# Design review: a nanobody against a MarR family regulator

The target was a MarR family EPS-associated transcriptional regulator from Betaproteobacteria, possibly a single domain of the full protein.

Target sequence: MHSAPHRPMTPKDEAHFKLLRILELEPDITQRELARRLGVSMGKANYLLNGLIEKGLVKASNFSRGDHKLNKLIYLLTPAGFTNRVQLTRCYLARKEAEYEALHIEIESLRQAQLEAESKGL

Starting nanobody: QVQLVESGGGLVQPGGSLRLSCAASGFDISDYIMNWYRQVPGQGLEWVTSILISGGTQYADSVKGRFTVSRDNPKSTVSLQMNSLKPEDTGVYYCMAFNRDPSGEDHWGQGTQVTVSS

This is the structural model for those sequences.
Amino acid sequence: MHSAPHRPMTPKDEAHFKLLRILELEPDITQRELARRLGVSMGKANYLLNGLIEKGLVKASNFSRGDHKLNKLIYLLTPAGFTNRVQLTRCYLARKEAEYEALHIEIESLRQAQLEAESKGL
Amino acid sequence: QVQLVESGGGLVQPGGSLRLSCAASGFDISDYIMNWYRQVPGQGLEWVTSILISGGTQYADSVKGRFTVSRDNPKSTVSLQMNSLKPEDTGVYYCMAFNRDPSGEDHWGQGTQVTVSS
């Protein structure tokens, strides 16, 4: 059966994609560093993170390092979170490909304008 | 008492191989997504690979094609075959049992050291 076409990525979807991707790769990232990478306040980062937890896409887990002096809460993708991240990856790629094509068209238009100017001796 | 114990770490030259093992006791791993994470001192924890309850596998881009995870539910073990090792693979490797219940407890091992150095 054919998959349904992906829907366009919204700015909220992009923030969710970036958050899931960061947590997938660095589950023990601090909320301060998460906020910095997302370009948002720490309060907004916390809000976004808690929203993903409420949706069952992310789960908090207690991690104890071998030295046992540093117990900390880390954030792991659930199976639903991985599925959502994969879907968002398709949307993100599609948007970036569209942006690349639009830029390519613009560059070719400018090249044609330059060639026309050269043929007229301008 | 729930316990995960990693073994098989050691010192190996670049290009070498190691096989890590994770032995579980006190719970049934067949109900868990089993995972490997690693950590270099002074850096964050890095996800390496997962093996789903269905047996499906997922790998970080940095290890795809070089590492293979497997599970043996009857023996309560998870294995990580690491081939073509690189210095950047150096770290403490942790086995982790991920509980699908969001409120359920995950279980972490104490880690085994892998050092890749010439």

Residues are numbered sequentially along each chain, so nanobody positions do not follow an antibody numbering scheme. All structures and judgements about binding here were computed, and none was measured in an experiment.

The site centred on target strands carrying K59, S61, F63, I74 and L76. Around them lay the stretch from E24 to D28, a loop bearing R65 and G66, and T78, which led into a helix presenting P79 and F82.

In the starting model, the nanobody's CDR3 gathered around target K59. Binder N99, D101 and G104 hydrogen-bonded to that lysine through their backbones, D106 formed a salt bridge with it, and F98 lay alongside. Framework residues, including Y37, L45 and W108, extended the interface, while I33 in CDR1 rested against target P79.

## CDR2 beside target F82

Step 1 made the substitution Q58E in CDR2, and the design ranked lower than the start. The original glutamine only grazed target F82, and with glutamate the model could not place the complex reliably. A negative charge may be poorly suited to the neighbourhood of an aromatic ring, although there was no dependable structure to confirm this. The starting design remained the baseline, the best design so far.

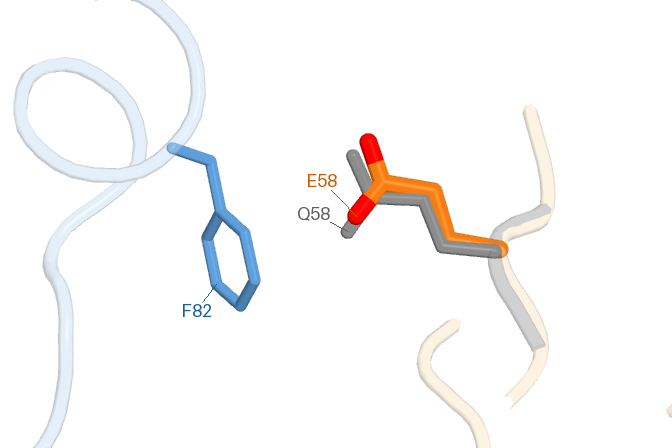
Q58E beside target F82, with the old side chain in gray, the new one in orange and the target in blue. The close-ups each come from a single predicted structure, whose polar contacts are dashed; some don't hold up in repeat predictions, and the text doesn't count them.

Step 2 tried Q58L at the same position and brought a large predicted gain. Leucine settled against target F82, plausibly because a nonpolar side chain can cover the ring without burying a polar group. Elsewhere, binder W47 gained both contact and a backbone-to-backbone hydrogen bond with target L25, and binder M96 met target L76. The benefit may therefore have extended well beyond the substituted residue. L58 was carried forward in the new baseline.

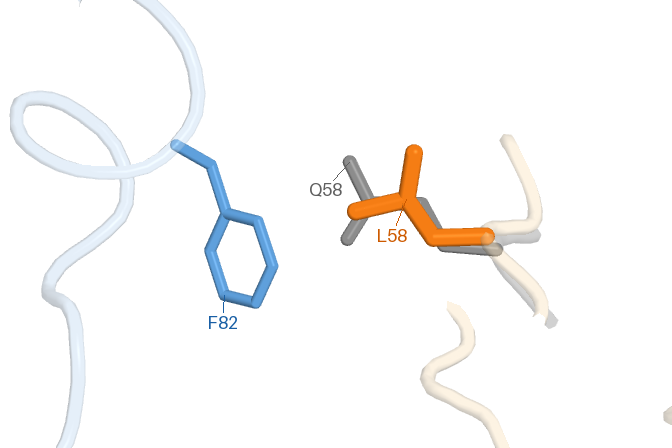
Q58L in the binder, shown with target F82.

## CDR3 at K59 and CDR1 at P79

Step 3, D106K in CDR3, ranked far worse than the baseline. Aspartate had formed a salt bridge with target K59 and a hydrogen bond with target S61, whereas the lysine variant yielded no trustworthy arrangement of the two proteins. Reversing the charge probably replaced attraction to K59 with repulsion. D106 stayed.

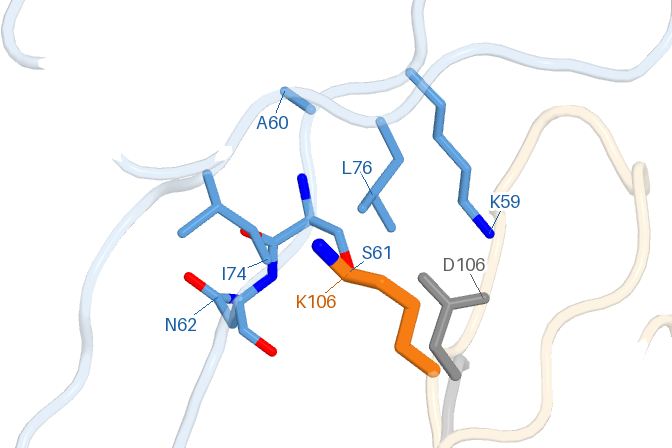
D106K laid onto the earlier design's pose, with target K59, S61, I74 and L76 among the residues drawn.

In step 4, I33V in CDR1 made the design less likely to bind, by the model. Valine is one carbon smaller than isoleucine, and it only brushed target P79 where isoleucine had sat firmly against it. Binder W47 also lost its hold on target L25, and binder M96 left target L76. The shorter side chain seemed to lack the reach needed here, and it was not kept.

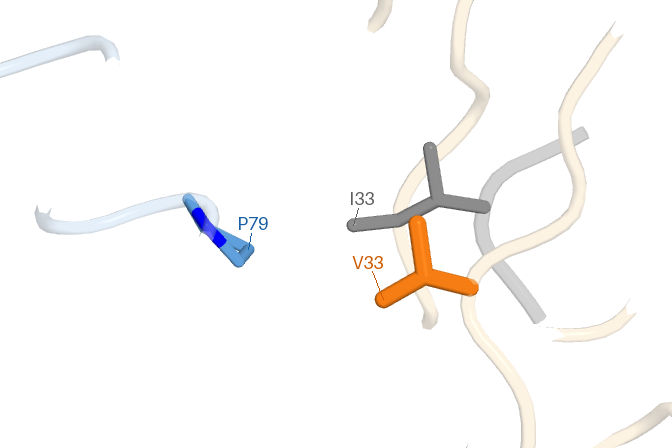
I33V in the binder, next to target P79.

Step 5 introduced G104P in CDR3, with a large predicted loss. Glycine had hydrogen-bonded to target K59 through its backbone, and after the substitution the binder's placement became uncertain. Glycine permits backbone angles that proline's ring forbids, so the loop may have been unable to keep its shape around the lysine. The baseline retained G104.

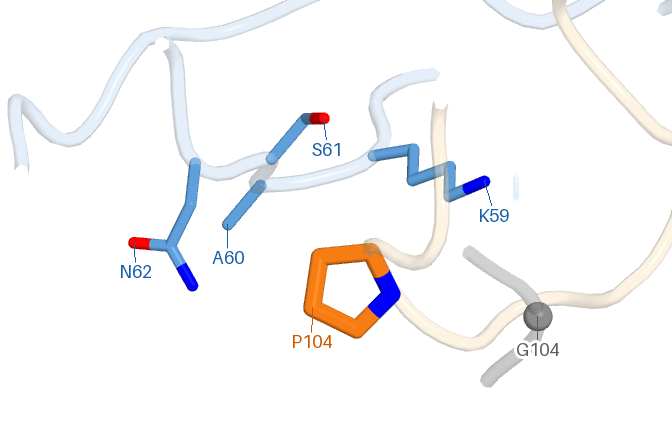
G104P superimposed on the earlier design's pose, beside target K59, A60, S61 and N62.

With I33F in step 6, the design ranked higher. Phenylalanine kept the contact with target P79 and also reached F82, spanning the nonpolar face of the helix. Binder L45 gained contact with target P27, and binder D106 and W108 with target L76. In exchange, binder F98 left L76, and the backbone hydrogen bonds from N99 and D101 to target K59 disappeared. The added nonpolar contact apparently outweighed those losses, and F33 joined L58 in the baseline.

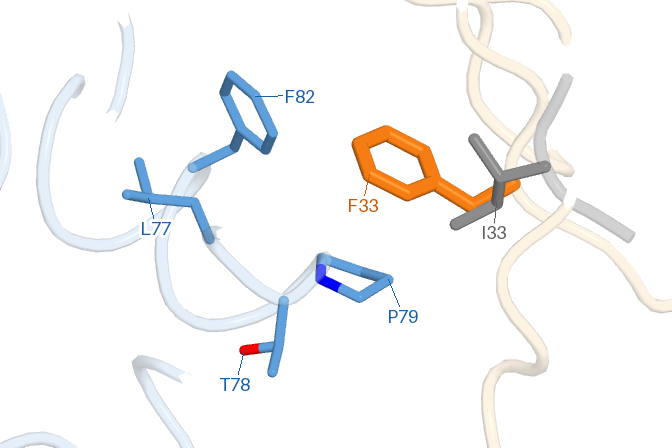
I33F shown with target L77, T78, P79 and F82.

Step 7 added a hydroxyl to that ring through F33Y and ranked lower. Tyrosine still lay against target P79 but no longer against F82, perhaps because its polar tip was awkward to accommodate there. Binder L52 reached P79 and binder W108 hydrogen-bonded to target S61. However, binder W47 lost its contact and hydrogen bond with target L25, and D106 drew away from target L76. F33 was retained.

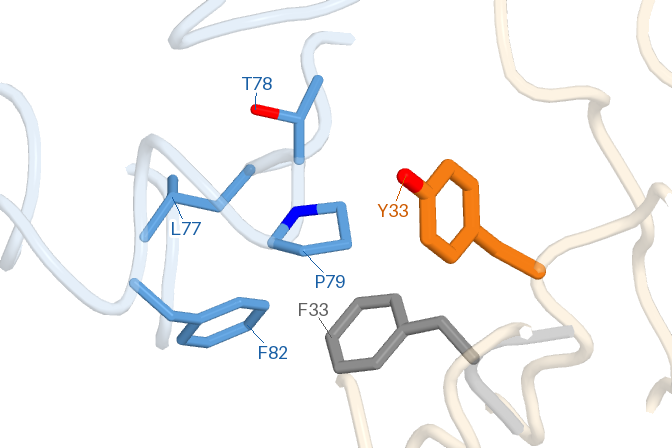
F33Y beside target L77, T78, P79 and F82.

## The surface from L76 to F82

Step 8, M96L in CDR3, produced a predicted loss. Both side chains touched target L76, so that contact alone did not explain the result. Binder F98 regained L76 while D106 lost it, and the links between binder W47 and target L25 broke again. Branched leucine may have seated the binder differently from the more flexible methionine, which stayed in the baseline.

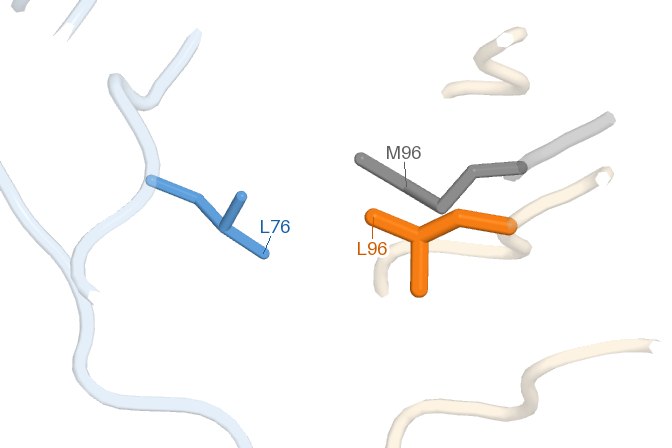
M96L in the binder, shown with target L76.

The F98Y substitution in CDR3, step 9, ranked worse than the baseline. Phenylalanine had lain against target K59 and T78, and tyrosine kept both while adding P79. The contacts offered no clear reason for the loss, though partly burying a hydroxyl without a hydrogen-bond partner could carry a cost. F98 was kept.

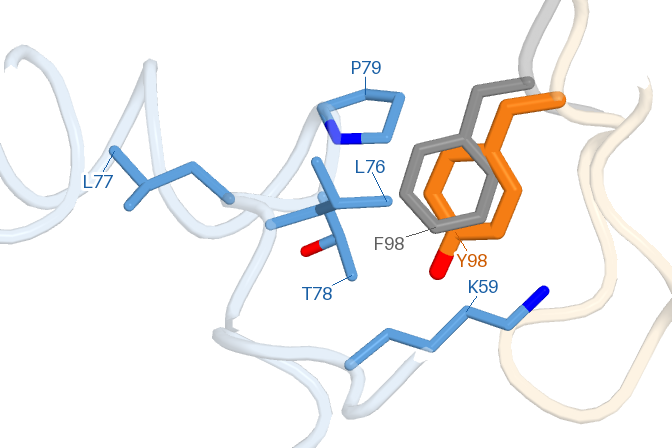
F98Y among target K59, L76, L77, T78 and P79.

Step 10 removed the CDR1 side chain with F33G, leaving the design far less likely to bind, by the model. The ring had covered target P79 and F82, and without it no reliable complex emerged. Glycine offers no side chain to that surface and may also have loosened the loop. The baseline was unchanged.

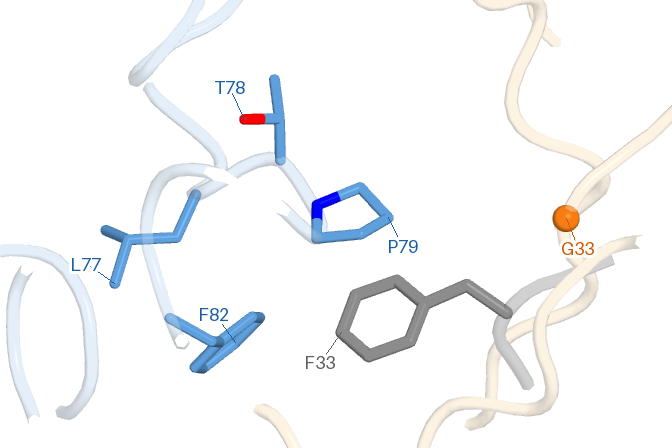
F33G shown against target L77, T78, P79 and F82.

Step 11 enlarged the same side chain with F33W and ranked about level with the baseline. Tryptophan touched target T78 as well as P79 and F82. Binder N99 and D101 recovered their backbone hydrogen bonds to target K59, and F98 returned to target L76 as D106 and W108 left it. There was evidently room for a larger ring, but the exchange brought no clear advantage, so F33 stayed.

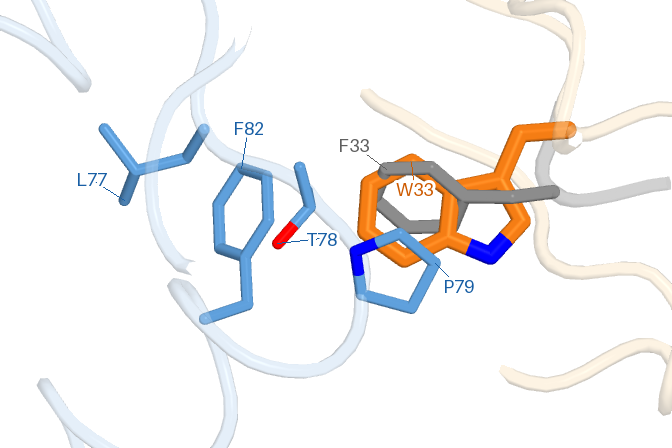
F33W with target L77, T78, P79 and F82.

## The polar strand residues K59 and S61

Step 12 lengthened the CDR3 acid through D106E, and the design ranked lower. Glutamate preserved the salt bridge to target K59, the hydrogen bond to S61 and the contact with L76, but binder W108 lost touch with target I74. Fitting an extra methylene into the same interactions may have displaced this nearby tryptophan. Together with D106K, the result suggested that both charge and length mattered, and aspartate remained.

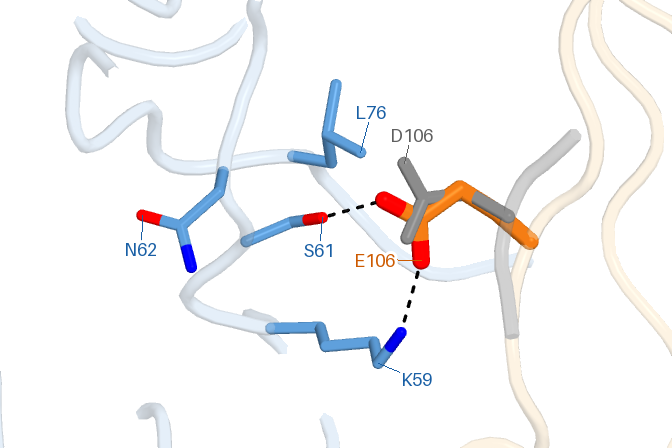
D106E beside target K59, S61, N62 and L76.

## The helix face at P79 and F82

Step 13, F33M in CDR1, gave a predicted gain. Methionine spanned target P79 and F82 as phenylalanine had. The backbone hydrogen bonds from binder N99 and D101 to target K59 returned, and binder F98 regained target L76 while D106 and W108 lost it. Tryptophan had produced the same changes elsewhere without ranking higher, so they could not be the whole explanation. A flexible, unbranched chain may simply have fitted the helix more comfortably. M33 and L58 now defined the baseline.

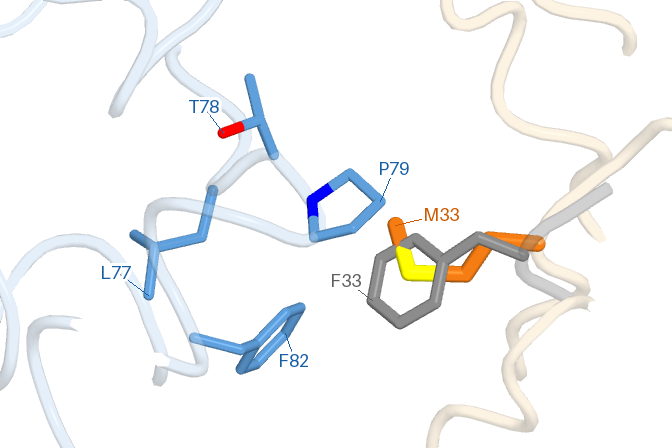
F33M next to target L77, T78, P79 and F82.

In step 14, S50N in CDR2 left the ranking essentially unchanged. Serine had only skimmed target F82, whereas asparagine made fuller contact, and binder L58 additionally reached target V86. The cost of drawing a polar amide out of water may have offset the closer fit. The substitution was not carried forward.

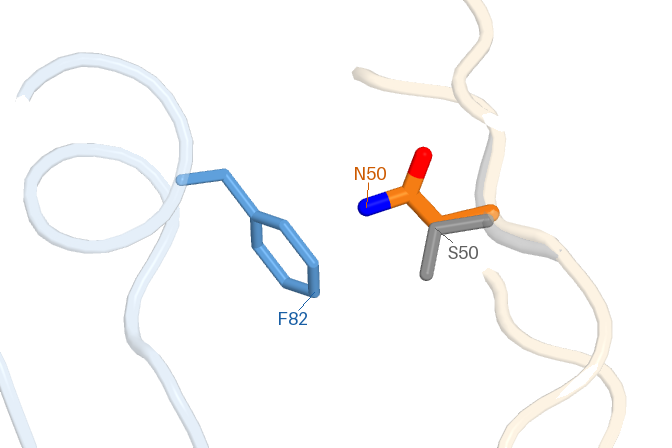
S50N in the binder, shown with target F82.

## CDR3 between K59 and P79

Step 15 placed an acid in CDR3 with F98D and ranked far lower. In this baseline, phenylalanine touched target K59, L76, T78 and P79, and aspartate traded all of that for a salt bridge to K59. Binder D101 also lost its backbone hydrogen bond to the lysine. New hydrogen bonds from binder Y94 to target G66 and from binder G109 to target R65 did not compensate, nor did contact between binder W108 and target L76. Nonpolar coverage appeared more valuable here than another charge pair, and F98 stayed.

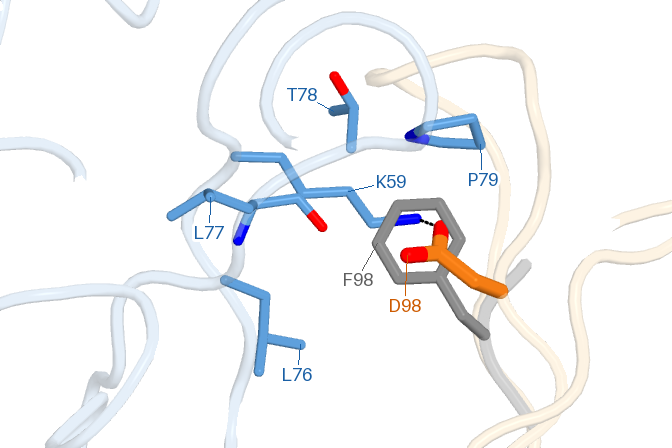
F98D shown with target K59, L76, L77, T78 and P79.

Step 16, F98I, resulted in a large predicted loss. Although nonpolar, isoleucine made only glancing contact with target L76 through P79. Binder N99 and D101 lost their hydrogen bonds to target K59, and D106 lost its bond to target S61. Binder P102 bonded to K59 instead, Y94 bonded to target G66, and M33 reached target T78. A side chain branched close to the backbone was probably a poor replacement for a flat ring and may have distorted the loop. The baseline stood.

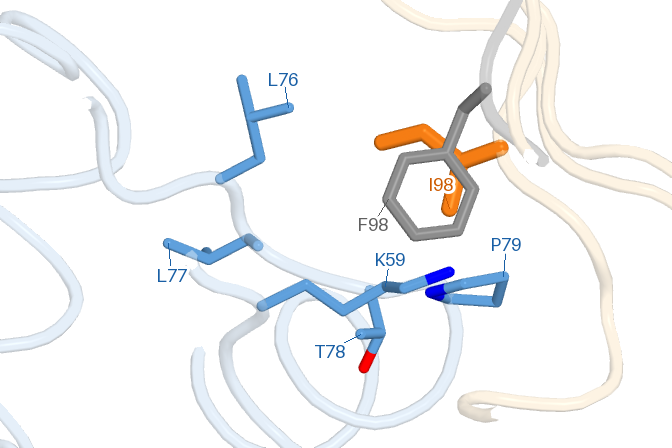
F98I beside target K59, L76, L77, T78 and P79.

With F98A in step 17, the design ranked worse and was not adopted. Alanine retained just a faint touch on target P79. The backbone hydrogen bonds from binder N99 and D101 to target K59 again gave way to one from P102, while binder W108 gained target L76 and L45 lost its close fit against target D28. The loss was milder than with aspartate or isoleucine, so size alone did not order these variants. Alanine may have left a gap without adding an unsuitable charge or shape.

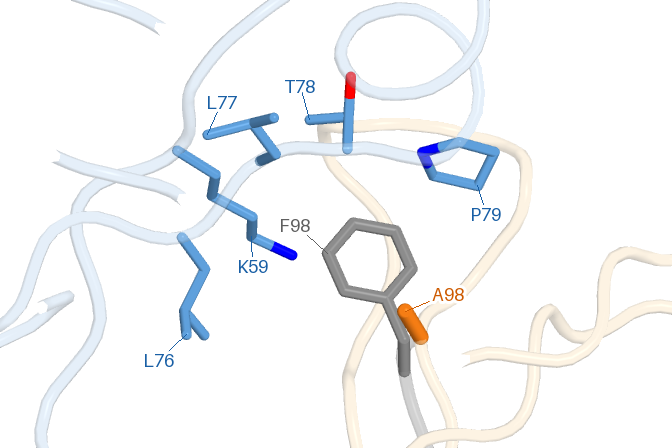
F98A among target K59, L76, L77, T78 and P79.

## The whole interface

The best design overall came from step 13. It differed from the start by I33M and Q58L, ranked far better, and had a confidently predicted interface.

Final nanobody: QVQLVESGGGLVQPGGSLRLSCAASGFDISDYMMNWYRQVPGQGLEWVTSILISGGTLYADSVKGRFTVSRDNPKSTVSLQMNSLKPEDTGVYYCMAFNRDPSGEDHWGQGTQVTVSS

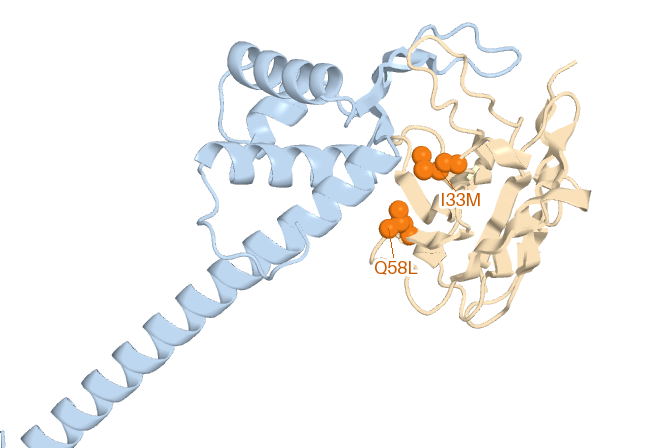
The whole final complex, with the target in pale blue, the binder in pale orange and the side chains that differ from the start as orange spheres.

At the target helix, the predictions favored nonpolar side chains with enough reach. Binder position 58 did best with leucine against target F82, and glutamate ranked below the original glutamine. Position 33 did best when it spanned target P79 and F82, with methionine ahead of phenylalanine and tryptophan. Shorter side chains and tyrosine fared worse.

Around target K59, S61 and L76, the predictions favored the original CDR3: flexible methionine at 96, a plain aromatic ring at 98, glycine at 104 and a short acid at 106. The framework supported these through W108 against target F63 and I74, L45 against P27 and D28, and W47 against L25. Those framework residues were never substituted, but every step that showed W47 parting from L25 ranked lower.

The changes the predictions argued against most strongly were reversing the charge at 106, putting proline at 104, removing the side chain at 33, and replacing F98 with aspartate or isoleucine. Extra contact did not by itself raise the ranking. The favored binder covered the nonpolar helix face while keeping CDR3 closely arranged around target K59.